Engineer: An arginine on a helix of our target, methylated-DNA--protein-cysteine methyltransferase, meets both chains of an antibody Fv.

The target sequence is: MDEFENEPTKEQKIWQVVAAIPPGNVASYGQVAAMAGLGRQARFVGQALGKLPAGHSIPWHRVLRSNGQIAFPEGTETRQLQTEKLRLEGVEVNKGKVSMKRFQWQP

The starting Fv, numbered sequentially along each chain, is: VH: QVQLQQSGPRLVRPSQTLSLTCAISGDSVTSPLKYWSWIRQSPSRGLEWLGRTHFRSKWSDDYAVSVKSRITVNPDTSRNQFTLQLNSVTPEDTALYYCARGRVNPLTNSVVFDYWGQGTLVTVSS VL: QSALTQPASVSGSPGQSITISCTGTSSDIRSFDDVSWYQQHPDKAPKVLLYEVDSRASGVSSRFSGSKSGNTASLTISGLQAEDQADYHCSSYTRSNKYVFGGGTKLTVL

Co-folded model of the target and the binder:
């Protein structure tokens, strides 16, 4: 690991990108990976979101599959929570799917 | 750094309730995308996942079919810990018990147990 | 009997490479993309080596690598060292979303 104390880790780069997604917008896992300088390695984004500590305000609920699908299975408590958070921000969610054409973050 | 510290009795009589506690430092029992889990190990069964609790908007749990009728995993946010209660124990419940933190990947729904307690050997005997 | 099958034991000499298999069926196992591997020394708790098939946990040597083919995941240890002598456990989910471990493999370094 060739990190200096001031250089962000791979996880910190991902968290910084996700933190920048505005309310009312969404991003795909692949988009977040690309913006963090990690190519299109979407699974690293998922791994990094799983490492988020308690008390953070990082809006992981704004990250979806590239087709706009919430990744958690239908009927799970976490999918219901993610859907509710998105709807509170004005994002339409229909059967766990968001229109990326309408809501994808265009920074 | 996350650490899990276990406590609880090492000897339990048949038909009684086994109770173990796992204290968390370096993380919160309400941490997002974490499963707070109990796993036991015996020579005859190897490692055996027993169940978990987790917080999203409320507490939810999931238990292995083999123990579902007898098990409860309880969080305690004020003490930042979680407990295992296993009712009506028999000598078959003699095992080394571990608590573990499961870290969830929201893209894949996979879980990895990245931190484990030190283990508590529980003997169920008259 | 576990839904994940591992050989009971494997052995190798220092400097060699060894591979430990973990085999299930698609009717039992939710996905072979979520296999994890744990190392356990005597009288110690398990320690994660790999997760999601080939992702190494923090601090784990690149001598440990993972792969899968069909319904079999594999852990490969290259440049075998005496301290690699331990039990190795694979794990995954059943289709009913219950977590399961393989039976474990004892690695002996001769």
């Amino acid at each position: 690991m060739d990190e200096f104390e001031n250089e962000p880790t791979k996880e910190q780069k991902i968290w910084q990108v996700v933190a920048a997604i505005p309310p009312g917008n969404v991003a795909s896992y692949g988009q977040v990976a690309a913006m963090a300088g990690l190519g299109r390695q979407a699974r690293f984004v998922g791994q990094a979101l799983g490492k988020l500590p308690a008390g953070h305000s990082i809006p992981w609920h704004r990250v979806l599959r590239s087709n706009g699908q919430i990744a958690f299975p239908e009927g799970t408590e976490t999918r219901q929570l993610q859907t509710e958070k998105l709807r509170l921000e004005g994002v339409e969610v229909n059967k766990g799917k968001v229109s990326m054409k309408r809501f994808q973050w265009q920074p | 750094q996350v650490q899990l510290q276990q406590s609880g009795p090492r000897l339990v009589r048949p038909s009684q309730t086994l109770s173990l506690t796992c204290a968390i430092s370096g993380d919160s029992v309400t941490s997002p995308l974490k499963y707070w889990s109990w796993i036991r190990q015996s020579p005859s069964r190897g490692l055996e996942w027993l169940g978990r609790t987790h917080f999203r908007s409320k507490w939810s749990d999931d238990y292995a079919v083999s123990v579902k009728s007898r098990i409860t995993v309880n969080p305690d946010t004020s003490r930042n810990q979680f407990t295992l209660q296993l009712n009506s124990v028999t000598p078959e419940d003699t095992a080394l018990y571990y608590c573990a933190r499961g870290r969830v990947n929201p893209l894949t729904n996979s879980v990895v147990f990245d931190y484990w307690g030190q283990g508590t050997l529980v003997t169920v005997s008259s | 009997q576990s839904a994940l099958t591992q050989p009971a034991s494997v052995s190798g000499s220092p400097g060699q490479s060894i591979t430990i298999s973990c085999t299930g069926t698609s009717s039992d196992i939710r996905s072979f993309d979520d296999v994890s591997w744990y190392q356990q020394h005597p009288d110690k708790a398990p320690k994660v080596l790999l997760y999601e098939v080939d992702s190494r946990a923090s601090g784990v040597s690149s001598r440990f690598s993972g792969s899968k083919s069909g319904n079999t995941a594999s852990l490969t240890i290259s440049g075998l060292q005496a301290e690699d002598q331990a039990d190795y456990h694979c794990s995954s989910y059943t289709r009913s979303n219950k977590y399961v471990f393989g039976g474990g493999t004892k690695l002996t370094v001769l």

Analyst: That is target Arg43, which forms a salt bridge with light-chain Asp54 and lies against heavy-chain Leu107. Every structure and binding effect here comes from computational prediction, not measurement.

Engineer: Are heavy-chain Lys34Glu, Arg103Lys and Asn105Ser tolerated together without loss of affinity?

Analyst: No, predicted affinity falls sharply, so the start remains our reference, the best design so far. In it, heavy-chain Lys34 hydrogen-bonds to the backbone of target Gly50 and Leu52, heavy-chain Arg103 rests on target Gly50 and Lys51, and heavy-chain Asn105 covers target Gly46. The variant cannot be placed reliably. Glutamate cannot donate lysine's hydrogen bonds, which may matter, but this round isolates no mutation.

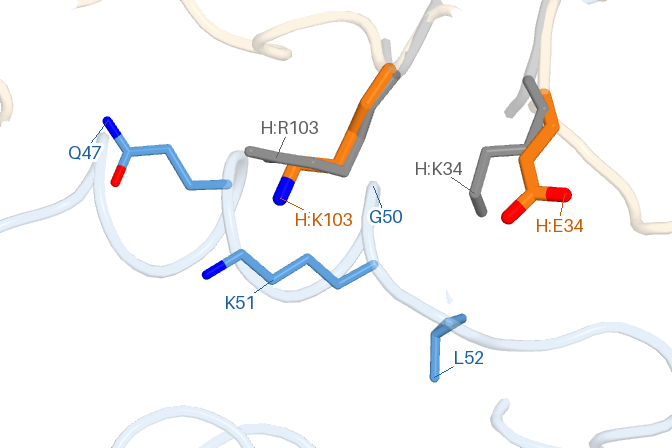
Heavy-chain Arg103Lys and Lys34Glu are overlaid on the reference pose, with old side chains gray, new ones orange, and target Gln47, Gly50, Lys51 and Leu52 blue. Each close-up shows one of several predicted models, with close polar atoms joined by dashes; a bond that most other predictions lack is treated as absent in the text.

Engineer: Light-chain Ser55Arg: good idea or bad idea for binding?

Analyst: Bad idea; modelled binding drops steeply. The serine hydrogen-bonds to target Arg43 and Gln47, while the variant has no dependable pose. Arginine probably crowds this spot and repels target Arg43.

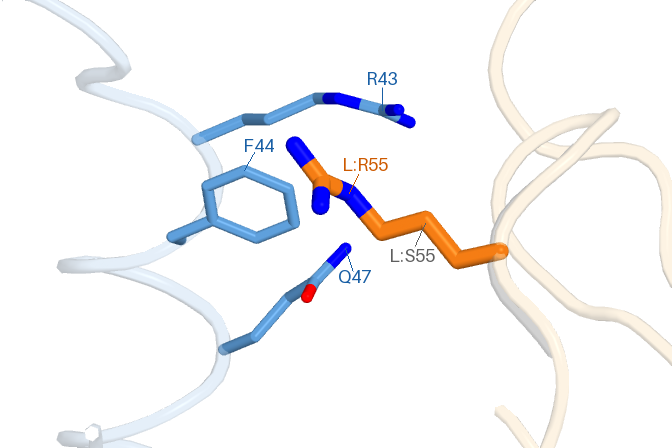
Light-chain Ser55Arg is overlaid on the reference pose beside target Arg43, Phe44 and Gln47.

Engineer: True or false: heavy-chain Asn105Pro and Pro106Val with light-chain Ser55Thr make a weaker binder.

Analyst: True, it is predicted to be much weaker. In the reference, both heavy-chain residues sit against target Gly46, and the proline also reaches target Leu49 and Phe72. The new contacts are uncertain. Moving a proline could reshape CDR-H3, and threonine could disturb the serine's hydrogen bonds, but the effects cannot be separated.

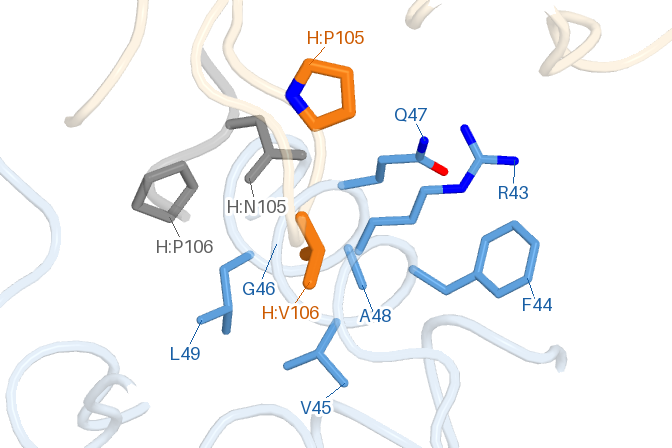
Heavy-chain Pro106Val and Asn105Pro are overlaid on the reference pose along target Arg43 through Leu49.

Engineer: Is heavy-chain Ser28Val tolerated?

Analyst: Yes, with predicted affinity about unchanged. Serine only grazes target Ala54, whereas valine settles against it. Heavy-chain Ser31 loses its own contact with that alanine, and heavy-chain Val104 gains one with target Phe72. These shifts seem to cancel, and the mutation is not kept.

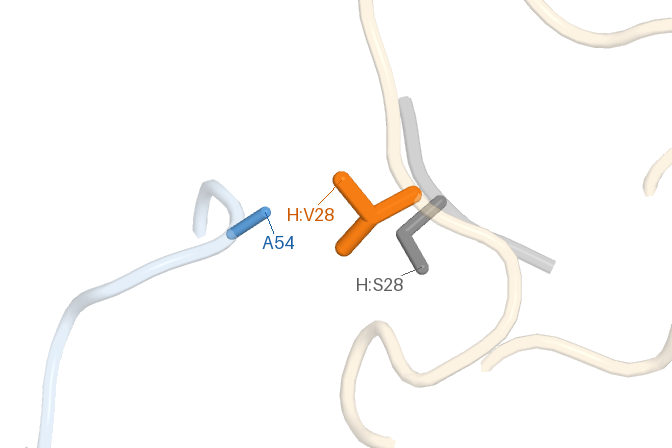
Heavy-chain Ser28Val is shown beside target Ala54.

Engineer: Is heavy-chain Ser31Lys a good or bad idea?

Analyst: Bad; computed binding drops a long way. The serine sits against Ala54 in a target loop, and with lysine no trustworthy pose emerges. A long, charged side chain may not fit so near that loop.

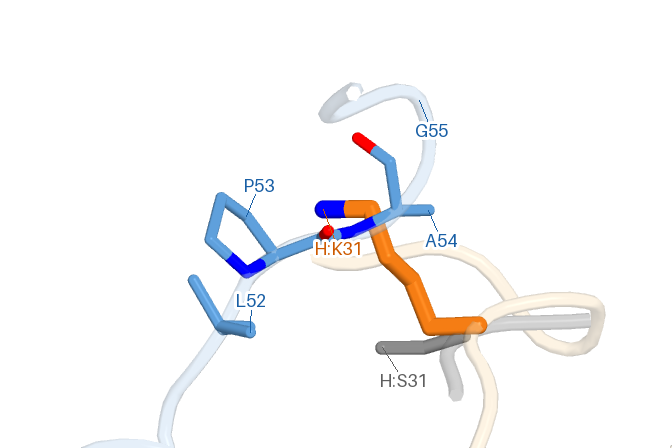
Heavy-chain Ser31Lys is overlaid on the reference pose near target Leu52 through Gly55.

Engineer: True or false: heavy-chain Leu33Met weakens binding.

Analyst: False, predicted binding strengthens, and this becomes the reference. At this CDR-H1 position, leucine contacts target Gly50. Methionine keeps that contact and adds target Trp60 and Phe72. Its flexible, unbranched side chain probably reaches aromatic rings that leucine cannot.

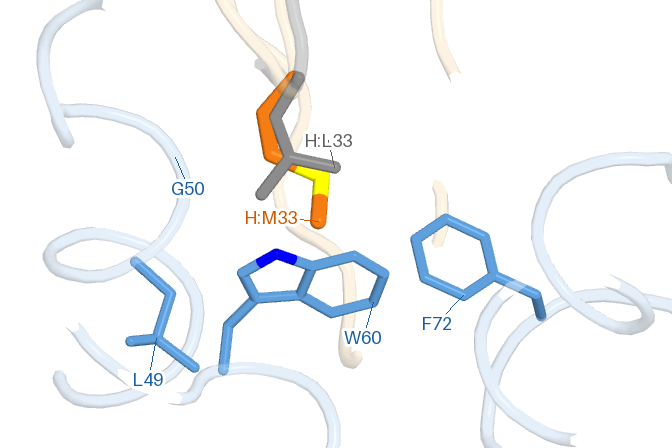
Heavy-chain Leu33Met is shown with target Leu49, Gly50, Trp60 and Phe72.

Engineer: Does affinity survive heavy-chain Asn105Thr?

Analyst: No, the predicted loss is large. Asparagine lies against target Gly46, where the lack of a side chain lets CDR-H3 approach the helix closely. The variant's placement is unresolved, but threonine's branching near the backbone may spoil that fit.

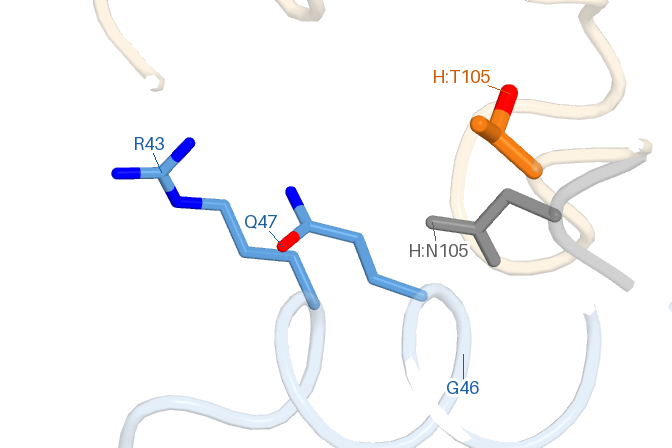
Heavy-chain Asn105Thr is overlaid on the reference pose by target Arg43, Gly46 and Gln47.

Engineer: Heavy-chain Asn109Arg: good or bad for binding?

Analyst: Bad; binding is expected to drop. In the current reference, asparagine rests on target Pro73. Arginine does too, but brings positive charge near target Arg65, which loses its packing with heavy-chain Leu107. Repulsion is a likely cause.

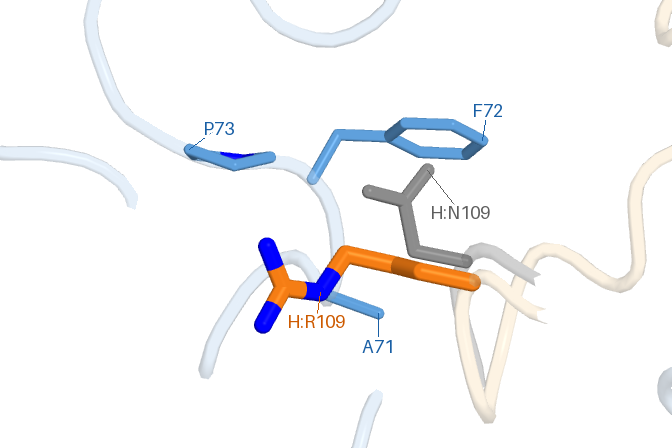
Heavy-chain Asn109Arg is shown beside target Ala71, Phe72 and Pro73.

Engineer: True or false: combining heavy-chain Ser57Met, Arg103Asp and Asn105Arg weakens the binder.

Analyst: True, it is far weaker in the prediction. The original residues respectively brush target Leu81, lie on target Gly50 and Lys51, and cover target Gly46. Their replacements cannot be positioned with confidence. Aspartate might suit target Lys51, while arginine might crowd the helix at target Gly46, but this round tests neither alone.

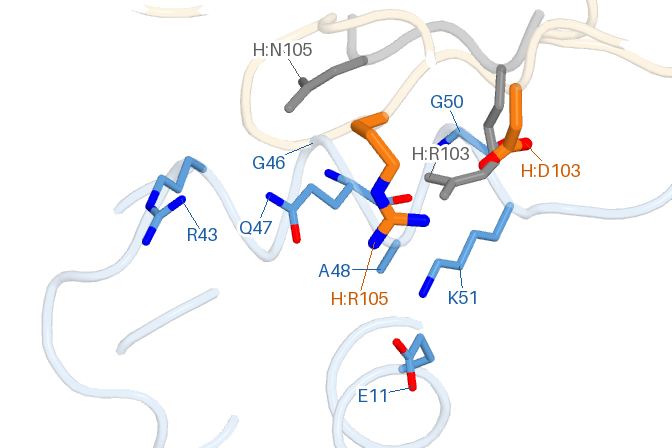
Heavy-chain Asn105Arg and Arg103Asp are overlaid on the reference pose near target Arg43, Gly46, Gln47, Gly50 and Lys51.

Engineer: Is heavy-chain Leu107Ile tolerated without losing affinity?

Analyst: No, computed affinity falls heavily. Leucine nestles among target Tyr29, Ala42 and Arg65, with a backbone hydrogen bond to that arginine. The isoleucine variant has no reliable arrangement. The two residues match in size, so the position of the branch probably matters.

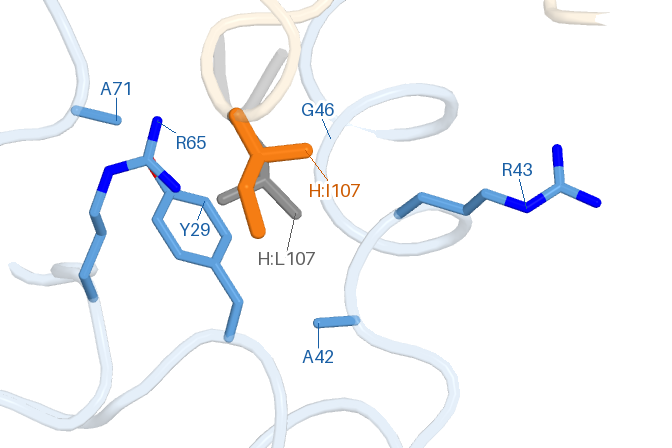
Heavy-chain Leu107Ile is shown among target Tyr29, Ala42, Arg43 and Arg65.

Engineer: Good idea or bad idea: heavy-chain Tyr35Arg?

Analyst: Good idea; predicted affinity rises, and the mutation joins the reference. Neither residue holds a steady target contact in this comparison, so the benefit may be indirect. Heavy-chain Phe55 gains packing on target Glu77 and Leu81, and heavy-chain Arg56 gains a backbone hydrogen bond with that glutamate, while heavy-chain Ser31 leaves target Ala54.

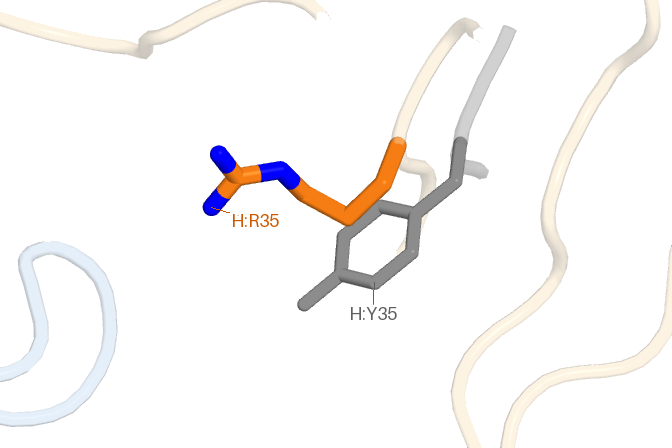
Heavy-chain Tyr35Arg is shown with no target residue near enough to draw.

Engineer: True or false: heavy-chain Asn109Gly makes binding weaker.

Analyst: True, modelled binding weakens. Glycine gives up asparagine's contact with target Pro73, and heavy-chain Leu107 loses contact with target Arg43. Removing the side chain may also loosen CDR-H3.

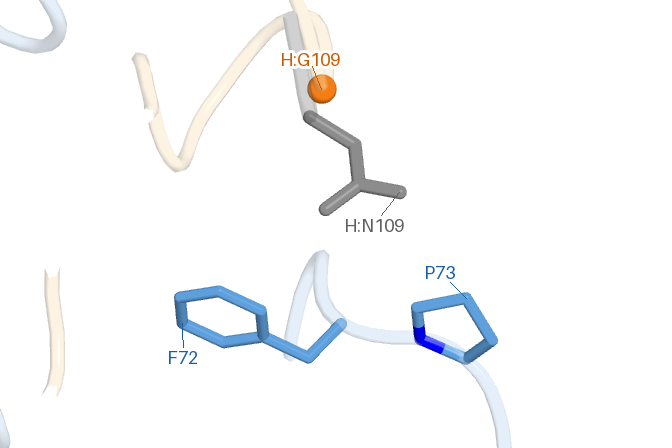
Heavy-chain Asn109Gly is shown beside target Phe72 and Pro73.

Engineer: Can the binder take heavy-chain Arg56Asp without loss of affinity?

Analyst: No, predicted affinity declines. This CDR-H2 arginine contacts target Glu77 and forms a salt bridge with target Glu84. Aspartate instead touches and hydrogen-bonds to target Thr78, while heavy-chain Phe55 and Ser57 lose their hold on target Glu77. Negative charge seems poorly suited to this acidic helix.

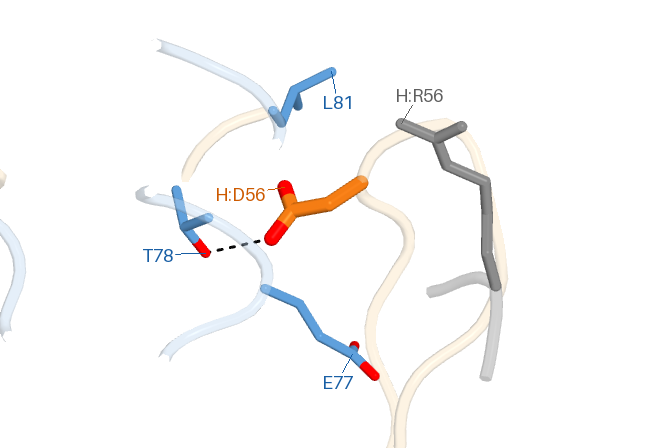
Heavy-chain Arg56Asp is shown by target Glu77, Thr78 and Leu81, with the reference overlaid on the new pose.

Engineer: Heavy-chain Ser31Asn, Arg103Phe and Val104Ile together: good or bad idea?

Analyst: Good; computed affinity rises, and all three enter the reference. Asparagine hydrogen-bonds to the backbone of target Leu52, where serine has no stable contact. Phenylalanine keeps arginine's packing on target Gly50 and Lys51 without putting positive charge beside that lysine. Isoleucine rests on target Phe72, which valine only skims. Some packing elsewhere is lost, including heavy-chain Pro106 on target Leu49. Each mutation plausibly helps, but none can be credited alone.

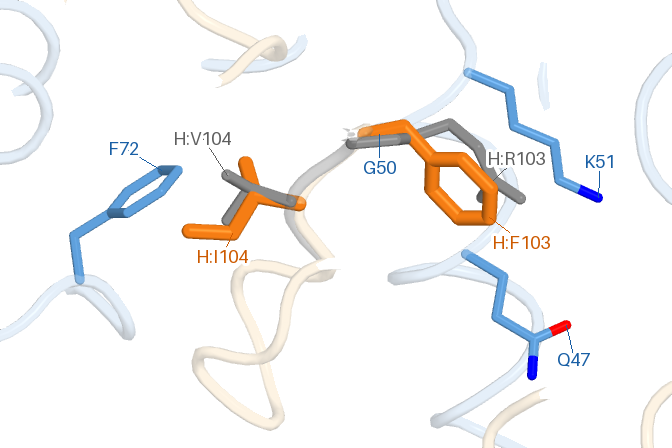
Heavy-chain Arg103Phe and Val104Ile are shown with target Gln47, Gly50, Lys51 and Phe72.

Engineer: True or false: heavy-chain Trp59Lys, Phe103Tyr and Asn105Ser together weaken binding.

Analyst: True, predicted binding is much weaker. Heavy-chain position 59 makes only glancing contact either way. Tyrosine keeps phenylalanine's contact with target Gly50 but loses target Lys51. Asparagine covers target Gly46 and, in this reference, hydrogen-bonds to the backbone of target Arg43, whereas serine merely brushes the helix. That fits the other losses involving heavy-chain Asn105, although only the threonine round isolates the position.

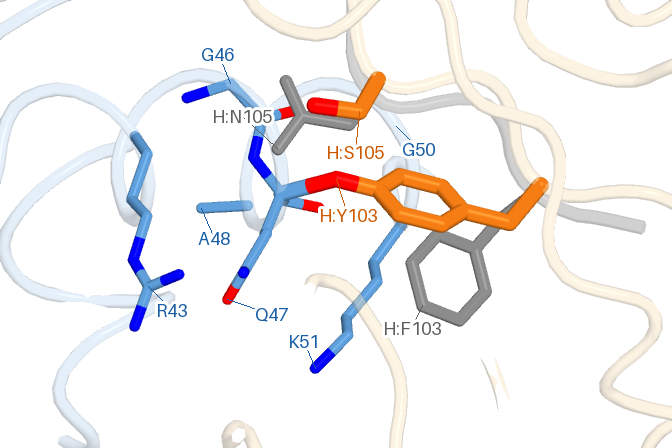
Heavy-chain Phe103Tyr and Asn105Ser are shown with target Arg43, Gly46, Gln47, Gly50 and Lys51.

Engineer: Which design comes out best overall?

Analyst: The one carrying heavy-chain Ser31Asn, Leu33Met, Tyr35Arg, Arg103Phe and Val104Ile. It is predicted to bind far better than the start, with a confidently modelled interface in which heavy-chain Arg35 now hydrogen-bonds to target Thr78.

Its sequence is: VH: QVQLQQSGPRLVRPSQTLSLTCAISGDSVTNPMKRWSWIRQSPSRGLEWLGRTHFRSKWSDDYAVSVKSRITVNPDTSRNQFTLQLNSVTPEDTALYYCARGFINPLTNSVVFDYWGQGTLVTVSS VL: QSALTQPASVSGSPGQSITISCTGTSSDIRSFDDVSWYQQHPDKAPKVLLYEVDSRASGVSSRFSGSKSGNTASLTISGLQAEDQADYHCSSYTRSNKYVFGGGTKLTVL

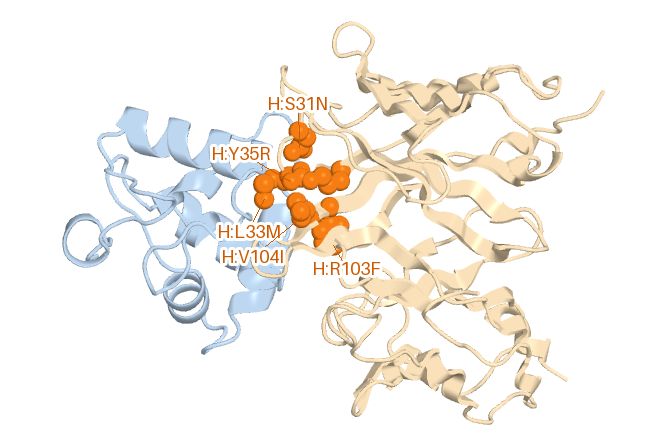
The whole final complex is shown with the target pale blue, the binder pale orange and side chains that differ from the start as orange spheres.

Engineer: What does this target want from a binder?

Analyst: The predictions favor precisely shaped hydrophobic side chains: heavy-chain Met33 against target Trp60 and Phe72, and heavy-chain Leu107 among target Tyr29, Ala42 and Arg65. They also favor heavy-chain Asn105 over target Gly46, heavy-chain Asn109 on target Pro73, and small, polar light-chain Ser55 by target Arg43 and Gln47. Charges pair up, with light-chain Glu52 and Asp54 at target Arg43, and heavy-chain Arg35 and Arg56 toward the target's acidic helix. Heavy-chain Asn31, Lys34, Phe103, Ile104 and Pro106 add hydrogen bonds or packing, though they are tested only in combinations.

The predictions argue against arginine near target Arg43 or Arg65, and against aspartate facing the acidic helix. In the heavy chain, they also disfavor lysine at 31, glycine at 109, and branching next to the backbone at 105 or 107.